Engineer: What is the target?

Analyst: An HTH-like domain-containing protein from Paenibacillaceae, possibly just one domain of it. The site is mostly helical, with neighbouring loops. All structures and outcomes here are a model's predictions, not assay measurements.

Engineer: The target sequence is: MCSIFKVSRSGYYNWRNSTASPQSVRKALLLQRITYHFNDNQGRIGSPTVTILLRQEGHKGSERTVGKYMRELGLRYGRG

The starting antibody Fv is: VH: EVKLVESEGGLVQPGSSMKFSCTASGFTFSSYWMAWVRQVPGKGLEWVANISKKGKRTDYLDSLKSRFIISRDNAKNILYLQMSSLKSEDTATYYCARLSYYNTMDYWGQGTTLTVSS VL: DIVMTQSQKFMSTSVGDRVSVTCKASQNVRYLLAWYQQKPGQSPKALIYSALVRESGVPDRFTGSGSGTDFTLTINNVQSEDLAYFCQQYFRNTMTFGGGTKLEIK

Co-folded model of the target and the binder:
């Protein structure tokens, strides 16, 4: 059966790339866990503490990477 | 087995107040953020509020924060939603939900219906 | 105020088809997006978290893709029930839903 896409350009690209790269998945999961820890601590923790919390969960991110992602997310410690 | 059970809904007049409860079992309630979500019949889902593990942090849909209060009793494993100054647009099915480790709503109650009749 | 738009409210399809449900965010939400399924008369069920990852027990016929502002839920081998699909962002402190997309099965 011919698959009929009501194809936008984004729909076409998503179909062709239906399996996300391992790199993208790792980033997506890490961004979510950073956001969780920041919010769970009322926004009163920085990248050193977030990195410790992530490592306790088994994530092997560097503090530099965590800091980079916190800036990307717009998460700034000391701002409640 | 994770279970969330909302209190019985009701029919109220505009301007009234009402409080829903949600009884949780099958998991360590105090270890999870909780949420309320509502759904107008035939329409989409609308997030109402979140509450942190110990109740110290609450977040609300901006349009509701002056009228709705989320709270929890961790000793009794109960989540609450206090609603005041009810309007006809508050007519909806209200769901209690647990927020997962990845901050999604992984378990939902069966829902309880509030009707605000003019 | 992050608005999530699902531009198609209804999609006609047939059992066994492949369909794509789209969702657009008014701001960059990175990967902080979830997809939910709702069957008639039931509570929603989480399908995808972090834009890309299936929840435990969700069949591999469901695939999440996208990041930033444009997201897609791809459903292979559509089943025989009328189902609704909702996206939801959770960037920072808010959790707004898209308006939903209902599949109408022929």
């Amino acid at each position: 059966m011919c698959s009929i896409f009501k194809v936008s350009r984004s729909g076409y690209y998503n179909w062709r790339n239906s399996t996300a790269s391992p790199q993208s998945v790792r980033k997506a999961l890490l961004l979510q866990r950073i956001t969780y820890h920041f919010n769970d601590n009322q926004g009163r923790i920085g990248s050193p503490t977030v990195t410790i919390l992530l490592r306790q969960e088994g994530h092997k991110g560097s503090e530099r990477t965590v800091g980079k992602y916190m800036r990307e997310l717009g998460l700034r410690y000391g701002r409640g | 087995e994770v279970k969330l059970v909302e209190s019985e809904g009701g029919l109220v007049q505009p301007g009234s107040s009402m409080k829903f409860s949600c009884t949780a079992s099958g998991f360590t309630f105090s270890s999870y953020w909780m949420a309320w979500v509502r759904q107008v019949p035939g329409k989409g889902l609308e997030w109402v509020a979140n509450i942190s593990k110990k109740g110290k942090r609450t977040d609300y849909l901006d349009s509701l924060k002056s009228r709705f209060i989320i709270s929890r009793d961790n000793a009794k494993n109960i989540l609450y939603l206090q609603m005041s100054s009810l309007k006809s647009e508050d007519t909806a099915t209200y769901y209690c939900a647990r927020l997962s480790y990845y901050n999604t709503m992984d378990y939902w109650g069966q829902g309880t219906t509030l009707t605000v009749s003019s | 105020d992050i608005v999530m738009t699902q531009s198609q409210k209804f999609m006609s399809t047939s059992v066994g088809d492949r369909v794509s449900v789209t969702c657009k965010a008014s701001q960059n939400v990175r990967y902080l997006l979830a997809w939910y399924q709702q069957k008639p008369g039931q509570s929603p069920k989480a399908l995808i978290y972090s834009a890309l990852v299936r929840e435990s027990g969700v069949p591999d016929r469901f695939t999440g893709s996208g990041s930033g502002t444009d997201f897609t839920l791809t459903i292979n081998n559509v089943q025989s029930e009328d189902l609704a699909y909702f996206c939801q962002q959770y960037f920072r402190n808010t959790m707004t839903f898209g308006g939903g997309t209902k599949l109408e099965i022929k």

How does it sit?

Analyst: Numbering runs sequentially along each chain. HC and LC mark the antibody's heavy and light chains, and unlabelled residues are the target's. The LC covers A28, L29 and L31 and reaches L73. The HC meets R33, N39 and D40, and both chains touch Q32.

Engineer: What does HC Y101→H + HC N103→F do?

Analyst: Computed binding goes up, and this design becomes the parent. In CDR-H3, HC H101 keeps the backbone hydrogen bond to R33 but rests against Y36. HC N103 only grazed Q32, whereas phenylalanine lies against Y36 and N39. Together the rings plausibly give Y36 better cover.

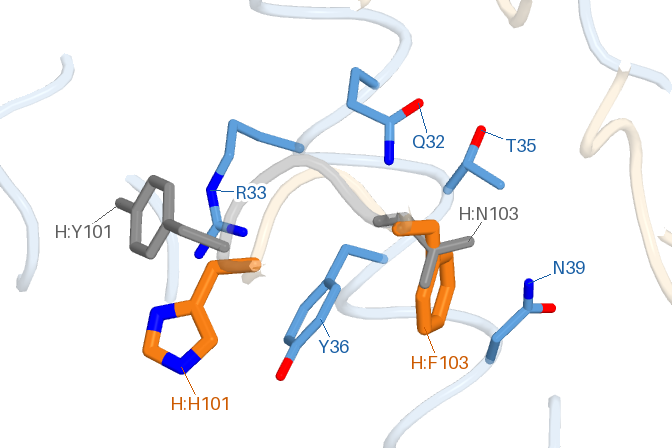
HC Y101→H + HC N103→F near Q32, R33, Y36 and N39, with old side chains gray, new ones orange and target residues blue. Here and below, any dashes link polar atoms that lie close in one sampled model; the description keeps to bonds found in a majority of the models.

Engineer: And HC R57→T + LC S50→D?

Analyst: Predicted affinity is about level, so the parent stays. In CDR-H2, threonine gives up arginine's hydrogen bond to the N39 backbone. In CDR-L2, aspartate gains one to Q32, while HC Y102 loses its own. Gains and losses may cancel.

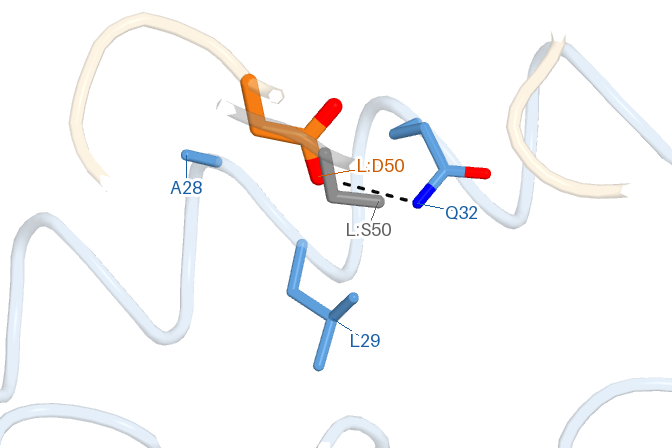
LC S50→D beside A28, L29 and Q32.

Engineer: How about HC R57→H + LC R92→L?

Analyst: The modelled interaction gets much weaker. Neither new residue holds a steady contact, and the pose shifts. LC R92, in CDR-L3, had bonded to the L73 backbone, which leucine's side chain cannot do. Since the previous design tolerated losing HC R57, I suspect the LC substitution.

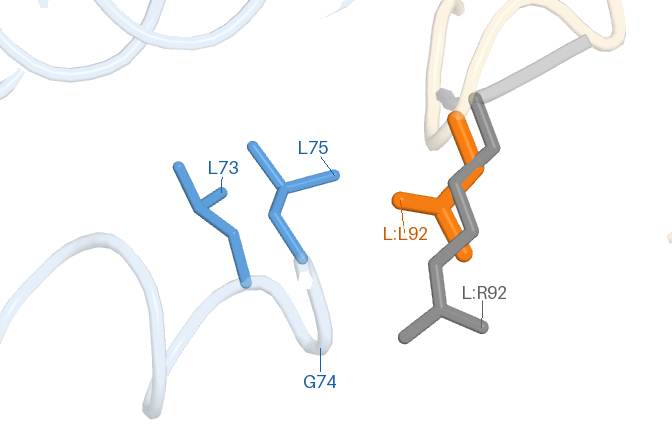
LC R92→L beside L73, G74 and L75.

Engineer: What comes of HC H101→I + LC V53→I?

Analyst: Computed binding hardly moves. HC I101 retains the R33 backbone bond and the Y36 contact, so a ring seems optional there. LC I53, in CDR-L2, adds V25 to its L29 contact, while framework residue LC Y49 loses L29.

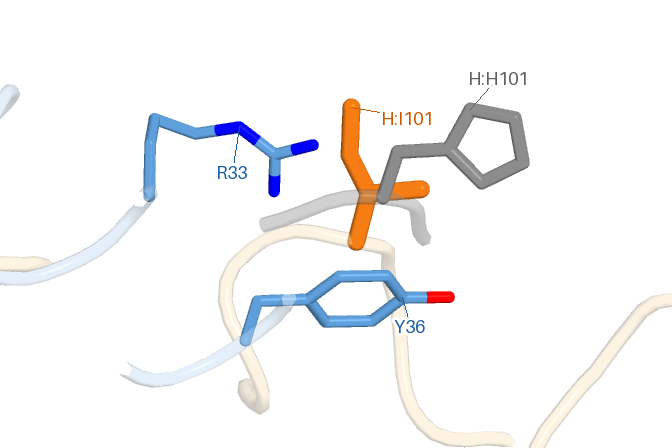
HC H101→I beside R33 and Y36.

Engineer: Take HC Y102→L + LC Y31→L.

Analyst: That design is inferior by the score. HC L102 still touches L29, Q32 and R33 but lacks the backbone bond to Q32. In CDR-L1, leucine keeps A28 and finds S24, leaving K27 and L31. The pose shifts, perhaps because leucines cannot fill in for broad rings.

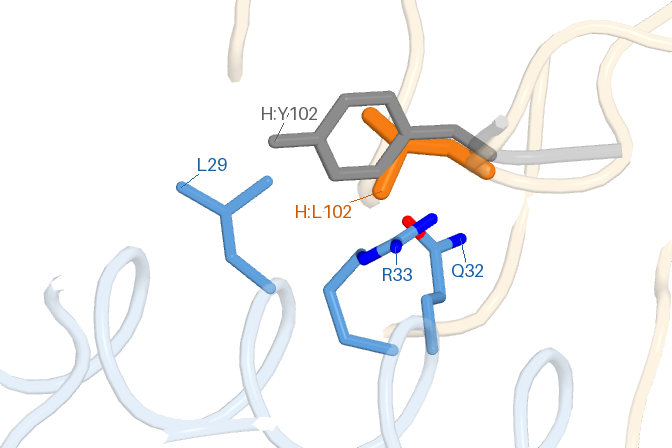
HC Y102→L beside L29, Q32 and R33.

Engineer: What about HC W33→S + LC V53→D?

Analyst: It is far less likely to bind, by the model, which cannot place it reliably. HC W33, in CDR-H1, had covered Y36, N39 and D40 and hydrogen-bonded to D40. Serine is much smaller, and aspartate puts a charge where valine met nonpolar L29. Either could be responsible.

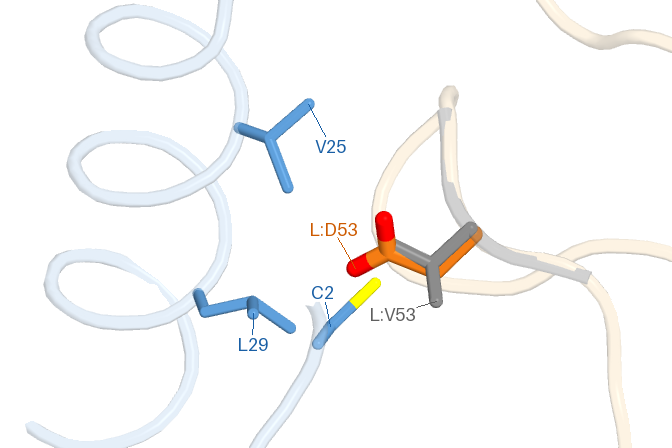
LC V53→D laid onto the parent's pose, with C2, V25 and L29.

Engineer: And HC K53→Y + LC R54→Y?

Analyst: Predicted affinity decreases sharply, with no dependable pose. HC K53, in CDR-H2, had a salt bridge to D40, which tyrosine cannot form. LC R54 only brushed N14, making the lost charge pair the likelier cause.

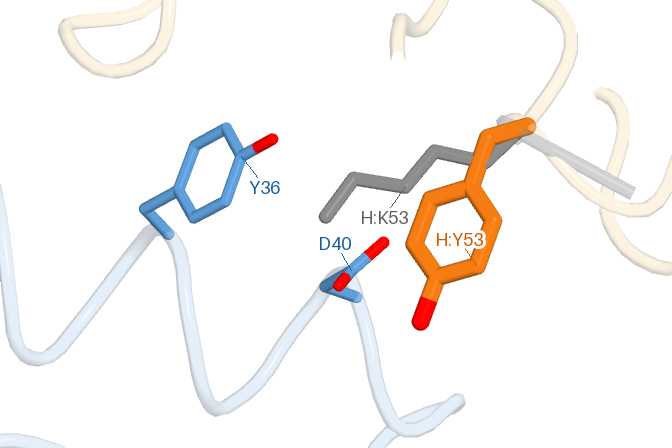
HC K53→Y laid onto the parent's pose, with Y36 and D40.

Engineer: How does HC W33→Y + HC H101→D fare?

Analyst: Computed binding goes down. Tyrosine bonds to the backbone of N39 and D40 but covers only D40. Aspartate keeps the R33 backbone bond. Both positions let go of Y36, and HC F103 loses N39, so thinner packing may explain it.

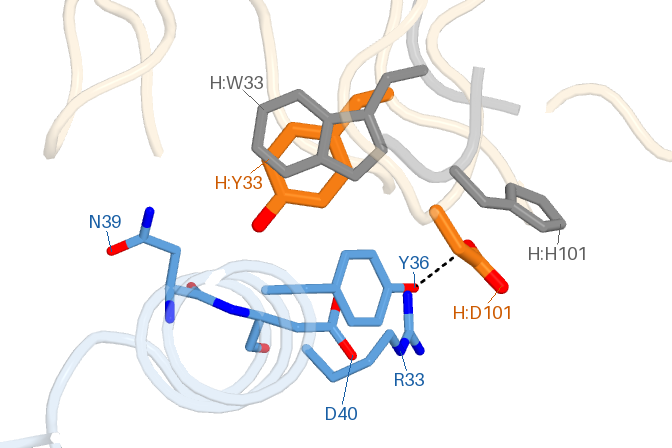
HC W33→Y + HC H101→D among R33, Y36, N39 and D40.

Engineer: What happens with HC S100→D + LC Y31→R?

Analyst: The design is markedly inferior by the score. HC position 100 skims Y36 either way. LC R31 bonds to S24 and keeps A28 but abandons K27 and L31, as leucine did. That patch may prefer a ring, though the added aspartate could also cost something.

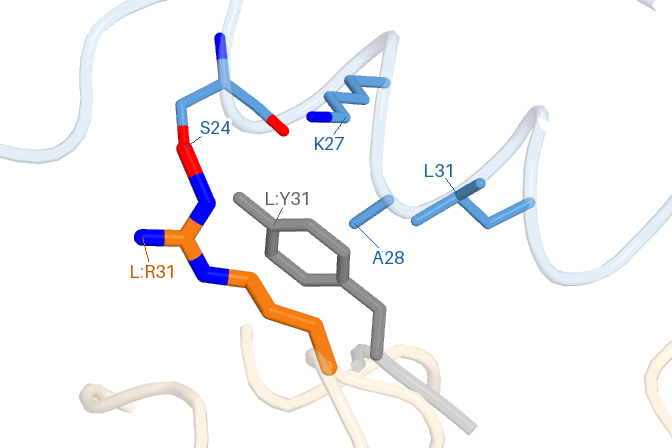
LC Y31→R beside S24, K27, A28 and L31.

Engineer: And HC S100→A + HC H101→F?

Analyst: The modelled interaction gets weaker. Alanine loses serine's faint touch on Y36. Phenylalanine keeps the R33 backbone bond but lies against R33 and E57 instead of Y36. Reduced cover of Y36 is again a possible reason.

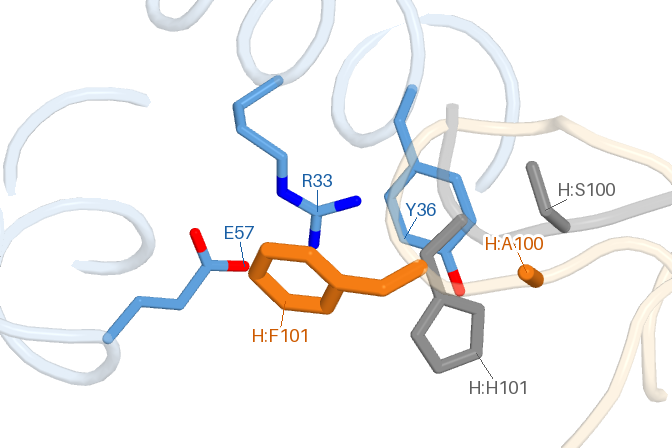
HC S100→A + HC H101→F near R33, Y36 and E57.

Engineer: What does HC R57→D + HC Y102→F give?

Analyst: Predicted affinity is essentially unchanged. Aspartate loses the N39 bond and barely reaches the target. HC F102 drops L29 but keeps the Q32 backbone bond and its contacts with Q32 and R33, suggesting the hydroxyl is dispensable.

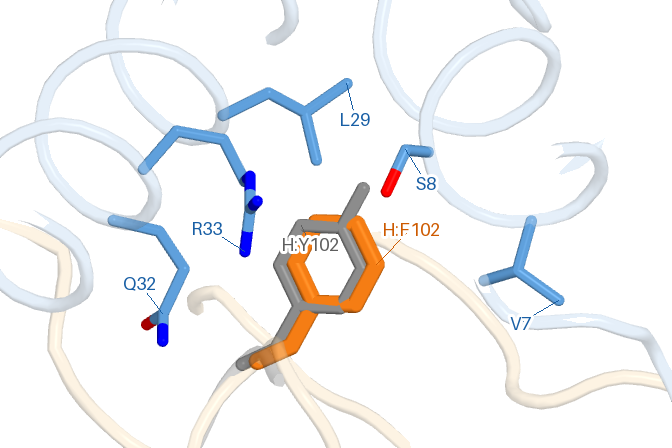
HC Y102→F with V7, S8, L29, Q32 and R33, the parent laid onto the new pose.

Engineer: How about HC W33→N + HC F103→V?

Analyst: Computed binding goes down steeply, and no trustworthy pose emerges. Both rings had lain against Y36 and N39, and the smaller replacements probably cannot span that surface.

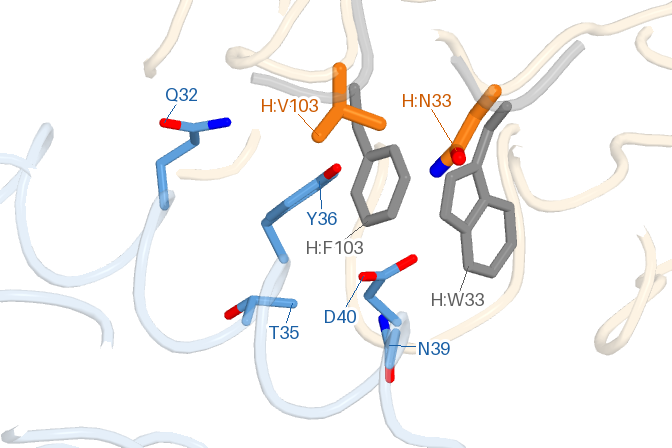
HC W33→N + HC F103→V near Q32, T35, Y36, N39 and D40.

Engineer: And HC R57→S + LC S50→T?

Analyst: It is about as likely to bind as the parent, by the model. Serine forfeits the N39 bond and just skims Q42. Threonine's extra methyl seems to fit, with contact extending from A28 to L29 and Q32.

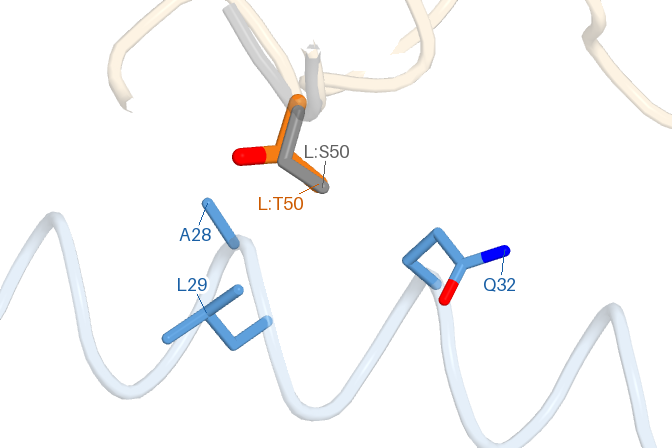
LC S50→T with A28, L29 and Q32, the parent laid onto the new pose.

Engineer: What about LC R30→H + LC L33→V?

Analyst: Predicted affinity increases, making this the new parent. In CDR-L1, histidine keeps the bond to the E72 backbone and leans on L73 instead of E72. LC position 33 has no steady contact before or after. A compact ring may suit L73, but the contacts don't clearly explain the gain.

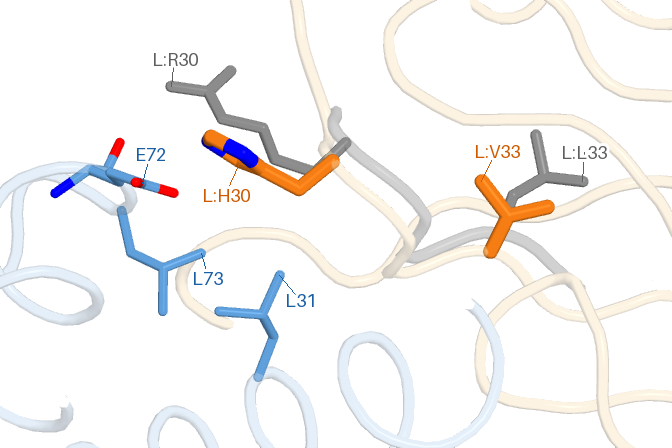
LC R30→H + LC L33→V near L31, E72 and L73.

Engineer: What follows from HC K56→I + HC R57→Q?

Analyst: The modelled interaction gets stronger, and both substitutions carry forward. In the parent, HC R57 only grazes N39. Glutamine hydrogen-bonds to the backbone of N39 and Q42 and rests on Q42, so its amide appears to match this edge of the site. HC position 56 goes from no steady contact to brushing Q42. Elsewhere, LC S50 bonds to Q32 and LC F91 to N39.

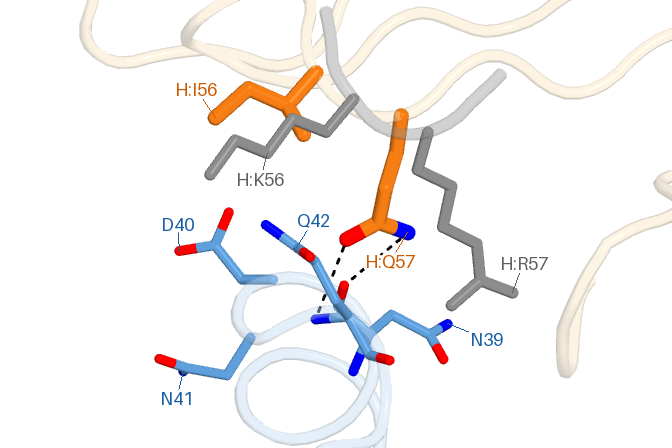
HC K56→I + HC R57→Q beside N39, D40, N41 and Q42.

Engineer: And HC F103→S + LC S50→W?

Analyst: Computed binding goes down. Serine bonds to Q32 but leaves Y36 and N39. Tryptophan keeps a Q32 bond and trades A28 for N14 and L29. The pose shifts and HC Y102 stops packing against Q32 and R33, which could reflect the lost ring or the added bulk.

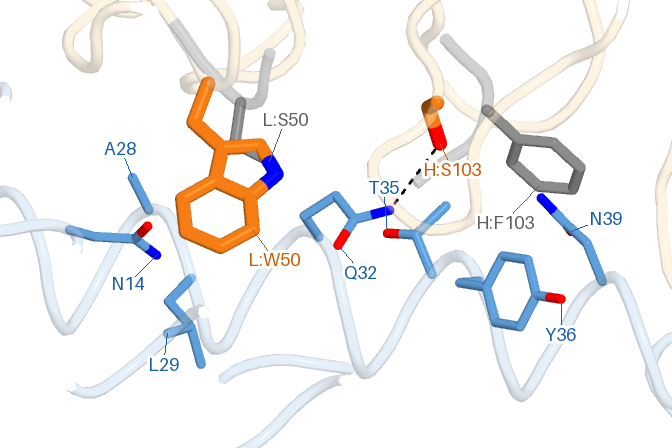
HC F103→S + LC S50→W among N14, A28, L29, Q32, T35, Y36 and N39.

Engineer: How does LC L52→F + LC Y90→R do?

Analyst: It is less likely to bind, by the model. In CDR-L2, phenylalanine meets the same A20, S24, V25 and A28 as leucine. LC R90, like the tyrosine, makes only glancing contact. Its neighbours may be disturbed, since LC F91 loses its N39 bond and LC R92 leaves F38.

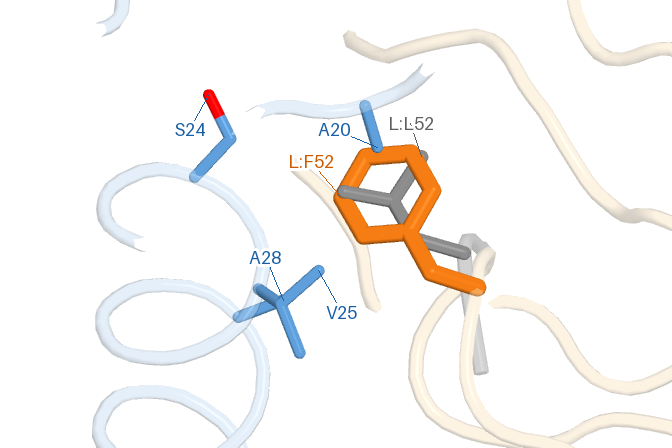
LC L52→F beside A20, S24, V25 and A28.

Engineer: And HC H101→L + LC F91→A?

Analyst: Predicted affinity decreases greatly. Leucine preserves histidine's contacts with R33 and Y36. In CDR-L3, alanine loses the N39 backbone bond and the nonpolar contact with L73 and L75, while LC R92 releases F38 and N39. The missing ring is the likelier cause.

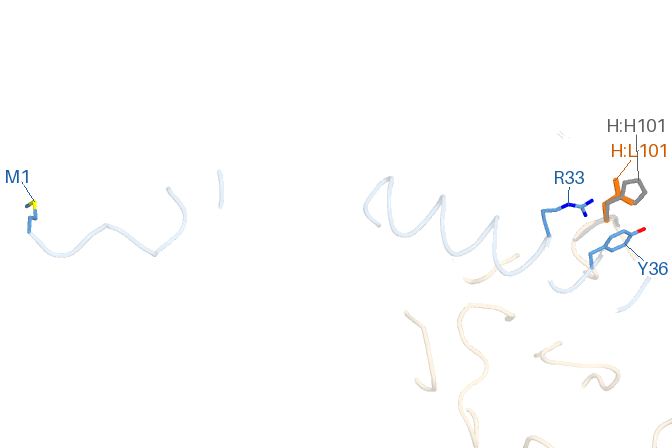
HC H101→L with M1, R33 and Y36.

Engineer: Which design is best overall?

Analyst: The one carrying HC Y101→H + HC N103→F, LC R30→H + LC L33→V, and HC K56→I + HC R57→Q. It is far superior to the start by the score, with a confidently predicted interface.

Its sequence is: VH: EVKLVESEGGLVQPGSSMKFSCTASGFTFSSYWMAWVRQVPGKGLEWVANISKKGIQTDYLDSLKSRFIISRDNAKNILYLQMSSLKSEDTATYYCARLSHYFTMDYWGQGTTLTVSS VL: DIVMTQSQKFMSTSVGDRVSVTCKASQNVHYLVAWYQQKPGQSPKALIYSALVRESGVPDRFTGSGSGTDFTLTINNVQSEDLAYFCQQYFRNTMTFGGGTKLEIK

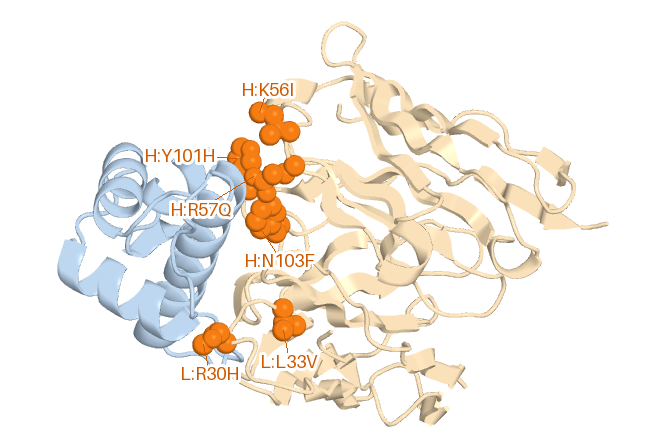
The final complex, with the target pale blue, the binder pale orange and side chains that differ from the start as orange spheres.

Engineer: So what does this target want from a binder?

Analyst: The predictions favor rings over its exposed surfaces: HC W33 at N39 and D40, HC F103 at Y36 and N39, tyrosine or phenylalanine at HC 102 against Q32 and R33, LC Y31 at K27 and L31, and LC H30 and LC F91 at L73. Histidine or isoleucine at HC 101 reaches Y36, while LC L52 and LC V53 supply aliphatic contact around V25 and L29.

The favored polar partners are HC K53 for D40, HC Q57 for the N39 and Q42 backbone, LC R92 near N39, and a small residue at LC 50 beside Q32.

They disfavor shrinking those rings, uncovering Y36, removing the charge at HC 53 or LC 92, and adding charge beside L29 at LC 53. Because the substitutions come in pairs, each single-position preference remains an inference.